The target is the antitoxin HicB from Microbacteriaceae. The site in question combines an exposed stretch of beta sheet with a neighbouring helix, offering hydrophobic patches bordered by acidic side chains.

Target sequence: MIERKTYHATARRDGRWWLVTVEDPDTVGQARHLSEVEEVAREVIGLWFDIDPDTVDVDVAVEIPESARAAWDEAVTLEDRARRDEATAAALRRAAVQALRAEGLTMKDTGRILGLSPQRVHQLAQRRDGGPEALPERASA

Starting minibinder, 64 residues: NNPDALTDDDVADIERMLAEQKYTPTFSRVIVARAKRNGMSRAQVDAFLGRLFPAFAKRAARYQ

Predicted complex (target, then binder):
């Protein structure tokens, strides 16, 4: 008869529904929402063995296409890189403004050289406020 | 050599009953294939479906 163990189920999209498959026992269910796939898995396992679903322990893995998972992971990687690159660019912009100001150029002339407004030059010429707490977490990584 | 094996007529009936209960064609194919693989008789499938339909309907009602 049924031993007390954790069963394994897989949930895969089927149009507006979720197909819940179990290989051991060899059964299948249909869920309307992803949130109910565990309940559905317990129910169909229980039905297949004619036991109370509440006595069934199940672990449900949600399948997505490998291409979708790969695309998502790549997007996250690129976003992280973009954030680090933007932080680096911001630091380099500040360094350029500060170097020209140290050479004695006015804010107006510094801005003309770098394509920035005098207001923006003033902002970049200031040291970051707040010391270490103002530093971006990504700056040195 | 199973005299209780599902016939083509049995399969058609099962698929019709599943469609009436709003199961997808994909689900129907999978459950029929699994029933055949496990050597279920028509009576065994009918018993399973009789239990399955109330459970499915109850869950579906929660989301109306």
């Amino acid at each position: 008869m049924i031993e007390r163990k954790t069963y394994h189920a897989t949930a895969r999209r089927d149009g507006r529904w979720w197909l819940v498959t179990v290989e051991d026992p060899d059964t299948v269910g249909q869920a309307r929402h992803l949130s109910e796939v565990e309940e559905v898995a317990r129910e169909v396992i229980g039905l297949w063995f004619d036991i109370d679903p509440d006595t069934v322990d199940v672990d449900v893995a949600v399948e997505i296409p490998e291409s979708a998972r790969a695309a998502w992971d790549e997007a996250v990687t690129l976003e992280d890189r973009a954030r680090r690159d933007e932080a680096t660019a911001a630091a380099l912009r500040r360094a350029a403004v500060q170097a020209l100001r140290a050479e004695g150029l006015t804010m107006k002339d510094t801005g003309r050289i770098l394509g920035l407004s005098p207001q923006r030059v003033h902002q970049l010429a200031q040291r970051r406020d707040g010391g270490p707490e103002a530093l971006p977490e990504r700056a040195s990584a | 050599n199973n005299p209780d094996a599902l016939t083509d007529d049995d399969v058609a009936d099962i698929e019709r009953m599943l469609a009436e209960q709003k199961y997808t064609p994909t689900f129907s194919r999978v459950i029929v294939a699994r029933a055949k693989r496990n050597g279920m008789s028509r009576a065994q499938v009918d018993a399973f479906l009789g239990r399955l339909f109330p459970a499915f309907a109850k869950r579906a009602a929660r989301y109306q």

All structures and outcomes here are computed predictions, and none has been measured in the lab.

At the start, the binder's second helix and the loop before it lie along the target's strands, around Asp14, Trp17, Leu19 and Asp26 through Gln30. The binder's third helix meets the target helix from Glu39 to Leu47. Each round is compared with the parent sequence, meaning the best design so far, and a change is carried forward only if it beats that parent.

Round 1 changes binder Phe27 to Leu, and the modelled interface deteriorates. In the parent sequence, this ring projects from the second helix onto target Leu19, Val28, Gly29 and Gln30. Glycine has no side chain, so it leaves a hollow that a flat ring can cover. The variant cannot be placed reliably on the target, but leucine probably fills that space less well.

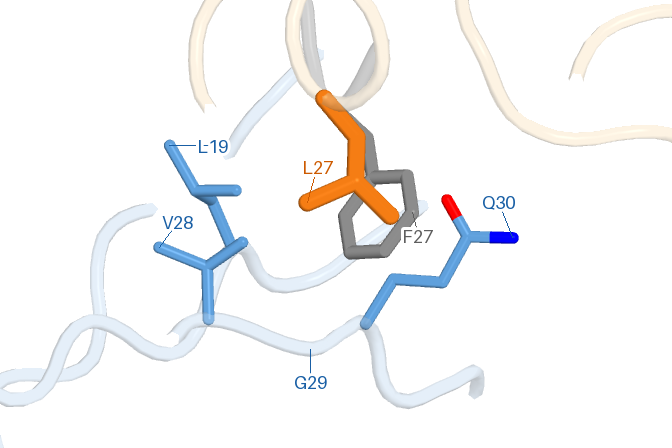
Binder Phe27 to Leu, with the old side chain gray, the new one orange, and target Leu19, Val28, Gly29 and Gln30 blue. In every panel, a dashed line is a polar contact in that particular model; some don't hold up in repeat predictions, and the text doesn't count them.

Round 2 combines binder Phe27 to Ser, Arg37 to Leu and Phe48 to Gln. The modelled interface deteriorates sharply, leaving no dependable binding geometry. Gone are the ring over the strands, the charge that pairs with target Asp26, and the third-helix ring that rests against target Leu47. Each loss could matter, and their shares cannot be separated.

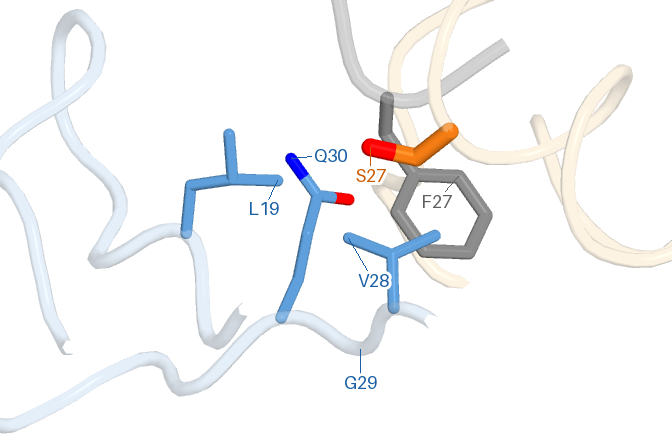
Binder Phe27 to Ser beside target Leu19, Val28, Gly29 and Gln30.

In round 3, the binder takes Thr26 to Val, Arg37 to Val and Phe56 to Ile, and the modelled interface deteriorates. Valine resembles Thr26 in shape but lacks the hydroxyl that hydrogen bonds to target Asp14. The other changes remove the salt bridge to target Asp26 and the aromatic partner of target Trp17. The variant's placement is uncertain, and no single change can be blamed.

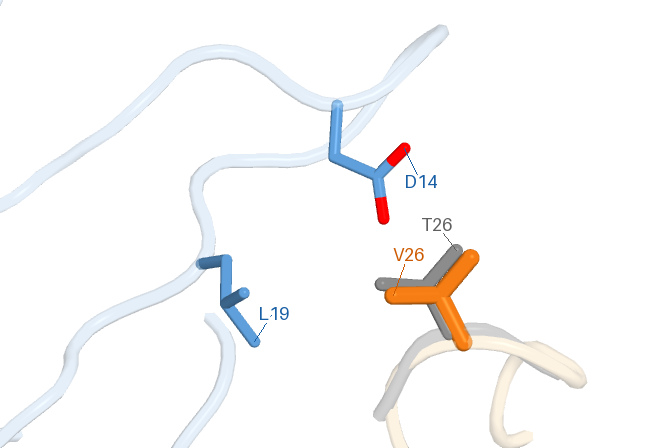
Binder Thr26 to Val near target Asp14 and Leu19.

Changing binder Arg59 to Gly in round 4 makes the modelled interface deteriorate. From the third helix, the arginine lies against target Glu39, Val40 and Glu43, forms a salt bridge with Glu43, and hydrogen bonds to the backbone of Gln30. No trustworthy complex emerges with glycine, which offers no side chain for these interactions and may also loosen the helix.

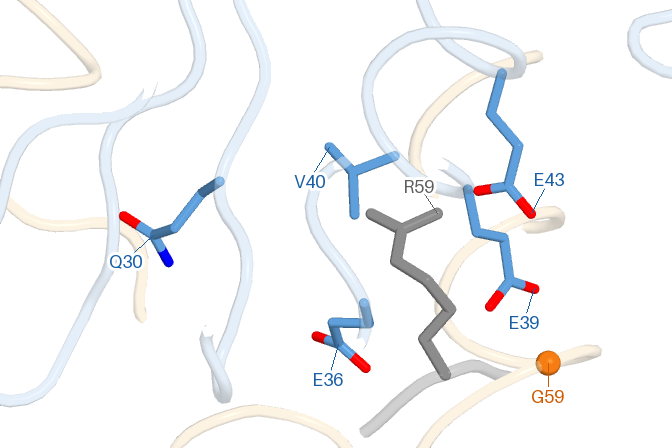
Binder Arg59 to Gly, overlaid on the parent's pose, with target Gln30, Glu36, Glu39, Val40 and Glu43.

Round 5 changes binder Phe56 to Trp, and the modelled interface holds about steady. The larger ring on the third helix still meets target Trp17 and also reaches Gln30, while binder Tyr63 gains contact with target Trp17 and the Arg32 backbone. However, binder Lys22 loses its backbone hydrogen bond to target Gln30, and binder Arg51 and Leu52 no longer rest on target Leu47. Gains and losses appear to cancel, so Phe56 stays.

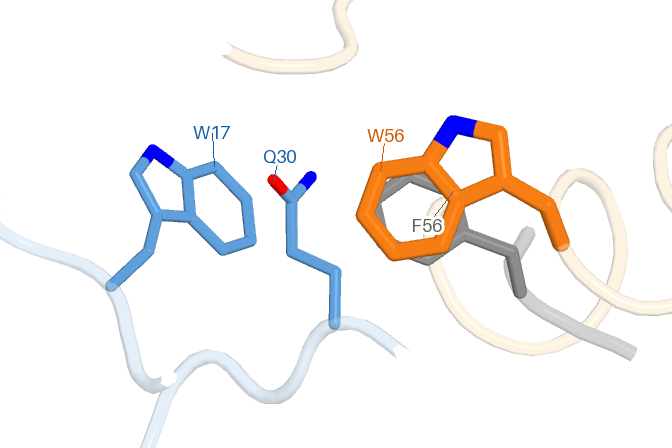
Binder Phe56 to Trp next to target Trp17 and Gln30.

With binder Phe27 changed to His in round 6, the modelled interface deteriorates. Histidine keeps a flat ring, but a smaller and more polar one, which is probably a poorer cover for target Leu19 and Val28. That reading comes from the parent's contacts, since the variant has no well-defined position on the target.

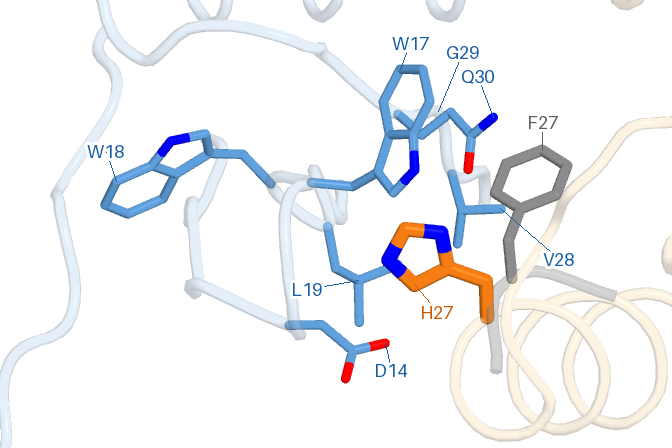
Binder Phe27 to His among target residues including Trp17, Leu19, Val28 and Gln30.

Round 7 changes binder Arg51 to Pro, and the modelled interface deteriorates. The arginine leans on target Leu47 and hydrogen bonds to its backbone. Proline cannot supply that bond, and it lacks the amide hydrogen used within a regular helix. Lost contact or distortion of the third helix could be responsible, though the predicted complex is too uncertain to tell.

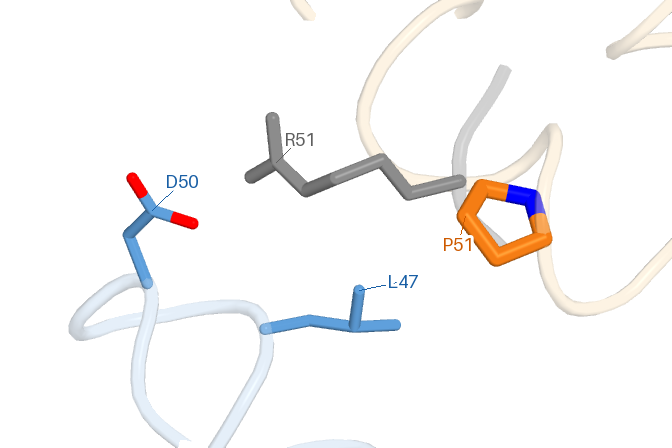
Binder Arg51 to Pro beside target Leu47 and Asp50.

Binder Tyr23 to Thr, Arg37 to Glu and Met40 to Tyr come together in round 8, where the modelled interface deteriorates greatly. In the parent, loop residue Tyr23 touches target Gln30, and Met40, in another loop, has no consistent target contact. Glu37 puts a negative charge where arginine pairs with target Asp26. Repulsion is plausible, but without a reliable structure or separate variants it remains a guess.

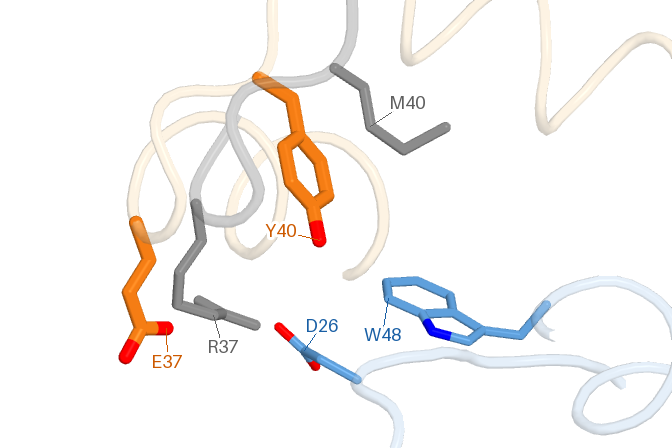
Binder Met40 to Tyr and Arg37 to Glu, with target Asp26 and Trp48.

In round 9, changing binder Phe27 to Ile causes the modelled interface to deteriorate. The new contacts cannot be read with confidence. Isoleucine is strongly hydrophobic but branched, so the result suggests that the patch around target Gly29 needs the shape of a ring as well as a greasy surface.

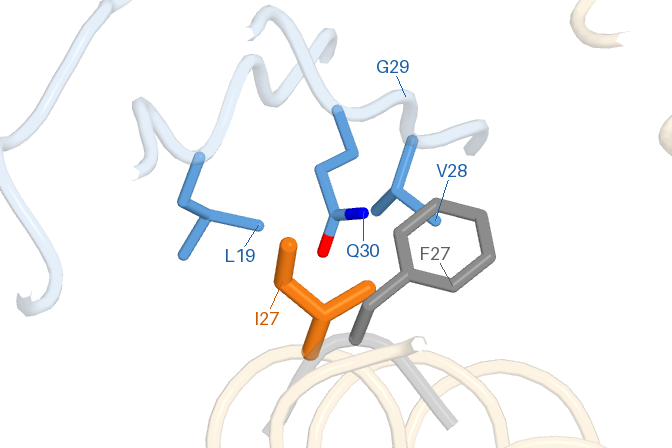
Binder Phe27 to Ile with target Leu19, Val28, Gly29 and Gln30.

Round 10 changes binder Arg51 to Tyr; the modelled interface deteriorates. Tyrosine fits a helix far more readily than proline, so helix disruption is unlikely to be the whole story at this position. No clear docking arrangement is predicted, but both replacements may miss arginine's flexible reach to the target Leu47 backbone and its positive charge near target Asp50.

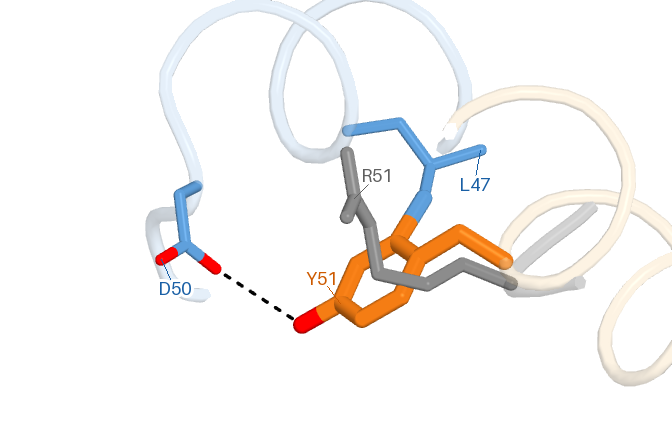
Binder Arg51 to Tyr near target Leu47 and Asp50.

Round 11 changes binder Ala60 to Gln, and the modelled interface improves greatly. Alanine at this third-helix position makes no lasting contact with the target. Glutamine reaches target Trp17 and Arg32 and hydrogen bonds to the latter, while binder Ala55 comes into contact with target Glu43. The longer side chain seems to fill unused space without sacrificing existing interactions. Gln60 joins the parent sequence.

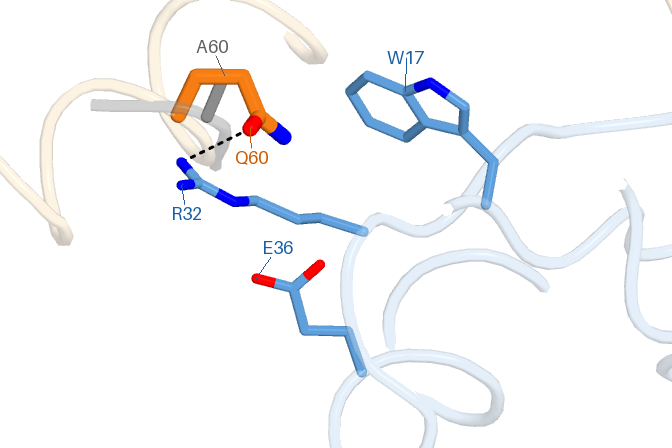
Binder Ala60 to Gln with target Trp17, Arg32 and Glu36.

When round 12 changes binder Thr24 to Leu, the modelled interface deteriorates sharply. Leucine at this loop position retains the contact with target Trp17 and the backbone hydrogen bond to target Gln30, but loses both the hydrogen bond and the packing with target Asp14. Binder Lys22 also gives up its backbone bond to Gln30. Threonine's small size and hydroxyl probably help seat the whole loop.

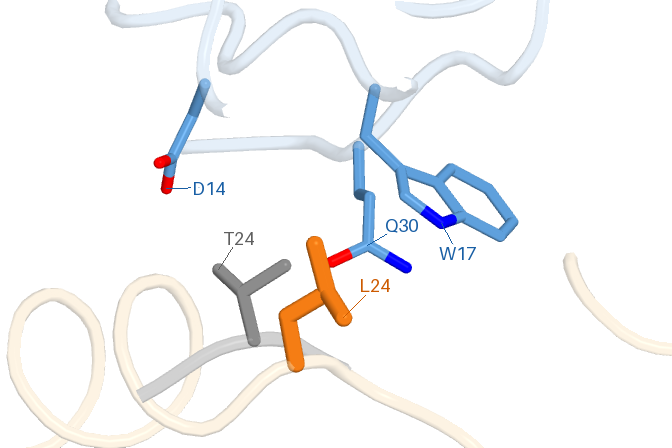
Binder Thr24 to Leu beside target Asp14, Trp17 and Gln30.

Round 13 changes binder Val30 to Glu, and the modelled interface improves. From the second helix, valine touches only target Val28, whereas glutamate extends to Leu19 as well. An acid may look odd against an acidic target, but its methylene groups can lie on a hydrophobic patch while the charged tip stays exposed. Nearby target Arg12 may also favor that charge. Glu30 is carried forward.

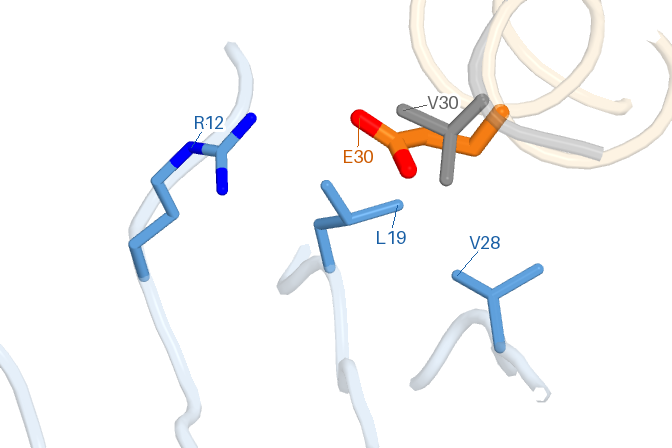
Binder Val30 to Glu with target Arg12, Leu19 and Val28.

Round 14 repeats binder Phe27 to Ile, now with Gln60 and Glu30 present, and the modelled interface deteriorates severely. This time the contacts can be read. Isoleucine still touches target Leu19 and Gln30 but misses Val28 and Gly29, and binder Thr24 loses a hydrogen bond to target Gln30. This supports the idea that a branched side chain cannot span the surface the ring covers.

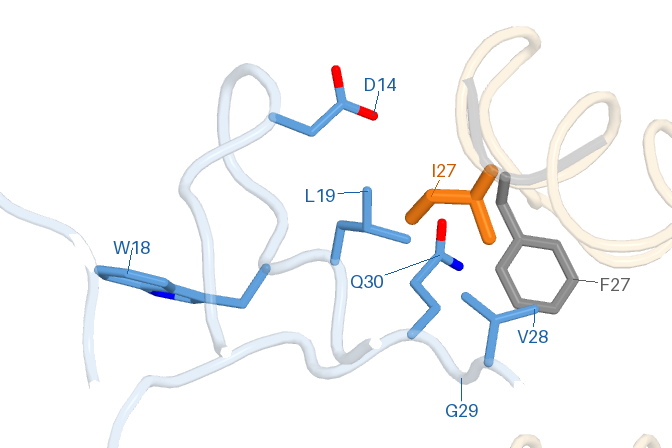
Binder Phe27 to Ile among target Asp14, Trp18, Leu19, Val28, Gly29 and Gln30.

In round 15, the binder receives Thr24 to Tyr, Phe48 to Val and Arg51 to Tyr, and the modelled interface deteriorates by a wide margin. A bulky ring replaces the threonine that hydrogen bonds to target Asp14 and Gln30, and position 48 offers less surface to target Leu47. Position 51 loses the charge that, in this parent, pairs with target Asp50. No credible complex is predicted, and the damage cannot be apportioned.

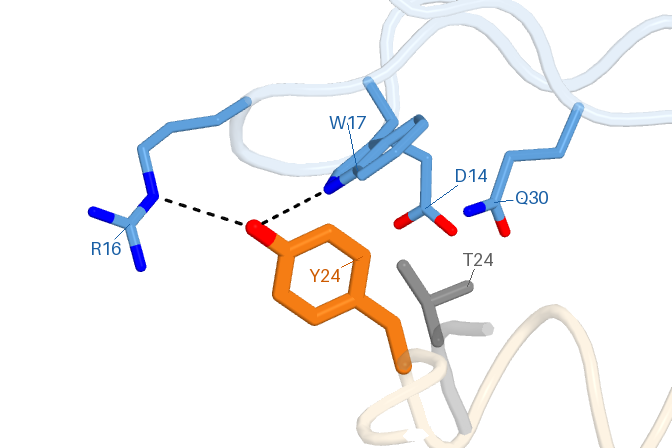
Binder Thr24 to Tyr near target Asp14, Arg16, Trp17 and Gln30.

Round 16 combines binder Tyr23 to Phe, Ile31 to Phe and Ala55 to Leu, and the modelled interface improves. Phe23 and Phe31 keep their predecessors' partners, target Gln30 and Val28 respectively. Leu55 holds the contact with target Glu43 and extends to Leu47.

Elsewhere, binder Asn38 now touches target Trp48, and binder Arg59 touches target Glu36. Hydrogen bonds from binder Arg59 to the target Gln30 backbone and from binder Gln60 to target Arg32 disappear. Fuller hydrophobic packing may outweigh those losses, but the credit belongs to the set, and all three changes enter the parent sequence.

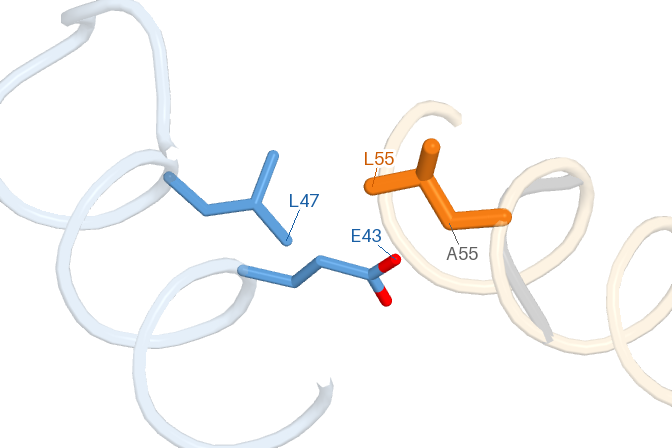
Binder Ala55 to Leu beside target Glu43 and Leu47.

Changing binder Phe27 to Tyr in round 17 leaves the modelled interface essentially unchanged. The ring covers the same target residues, Leu19, Val28, Gly29 and Gln30, and tyrosine adds a hydrogen bond to the Val28 backbone. That bond may only repay the cost of taking a hydroxyl out of water. The parent sequence keeps Phe27.

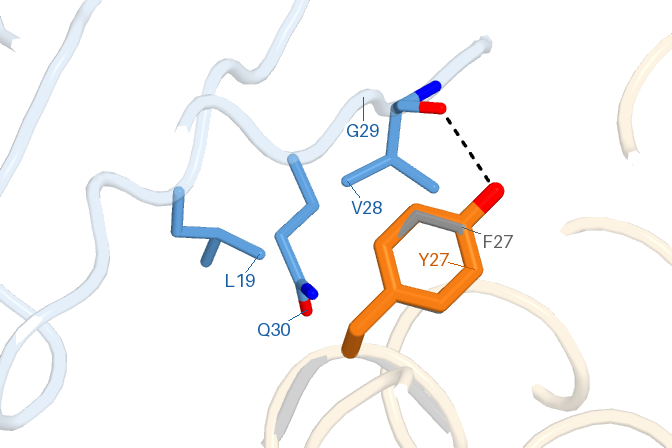
Binder Phe27 to Tyr with target Leu19, Val28, Gly29 and Gln30.

Round 18 changes binder Phe27 to Trp, and the modelled interface deteriorates. Tryptophan touches the same target residues as phenylalanine and adds a hydrogen bond to the Gly29 backbone, so the contacts do not explain the result. The larger ring system may simply fit less comfortably.

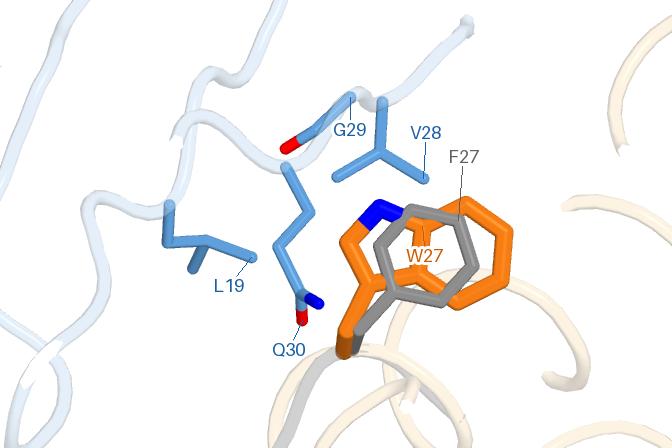
Binder Phe27 to Trp beside target Leu19, Val28, Gly29 and Gln30.

The best design overall is the one from round 16, carrying Tyr23 to Phe, Val30 to Glu, Ile31 to Phe, Ala55 to Leu and Ala60 to Gln. Its modelled interface is greatly improved over the start and is predicted with confidence.

Final sequence: NNPDALTDDDVADIERMLAEQKFTPTFSREFVARAKRNGMSRAQVDAFLGRLFPLFAKRQARYQ

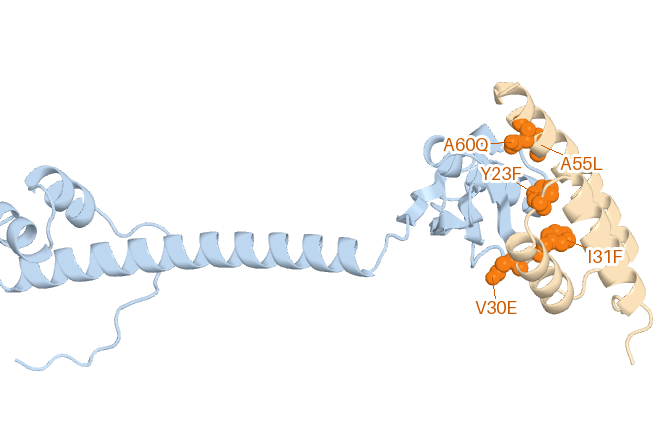
The whole final complex, with the target pale blue, the binder pale orange, and side chains that differ from the start as orange spheres.

Along the target's strands, the predictions favor a six-membered aromatic ring at binder position 27, covering target Leu19 and Val28 through Gln30. Phe and Tyr serve about equally, while Leu, Ile, His and Trp all fall short. They also favor a small hydroxyl-bearing residue at position 24, where threonine works alongside binder Thr26 to engage target Asp14. Glutamate is preferred to valine at position 30, and in the final model it forms a salt bridge with target Arg12.

On the binder's third helix, the clearest gain comes from giving position 60 enough length to reach target Trp17, as glutamine does beside binder Phe56. The favored design also gathers hydrophobic Phe48, Leu52 and Leu55 around target Leu47, although none of these is tested alone.

The target's acids are met by binder arginines: Arg34 and Arg37 at Asp26, Arg51 at Asp50, Arg59 at Glu39 and Glu43, and Arg62 at Glu39. Single changes support keeping Arg51 and Arg59, while the case for the others rests on contacts or combined changes. The predictions argue against stripping out these charges, putting glycine or proline at contact positions in the third helix, crowding position 24, or assuming that a bigger ring or an extra hydrogen bond will help.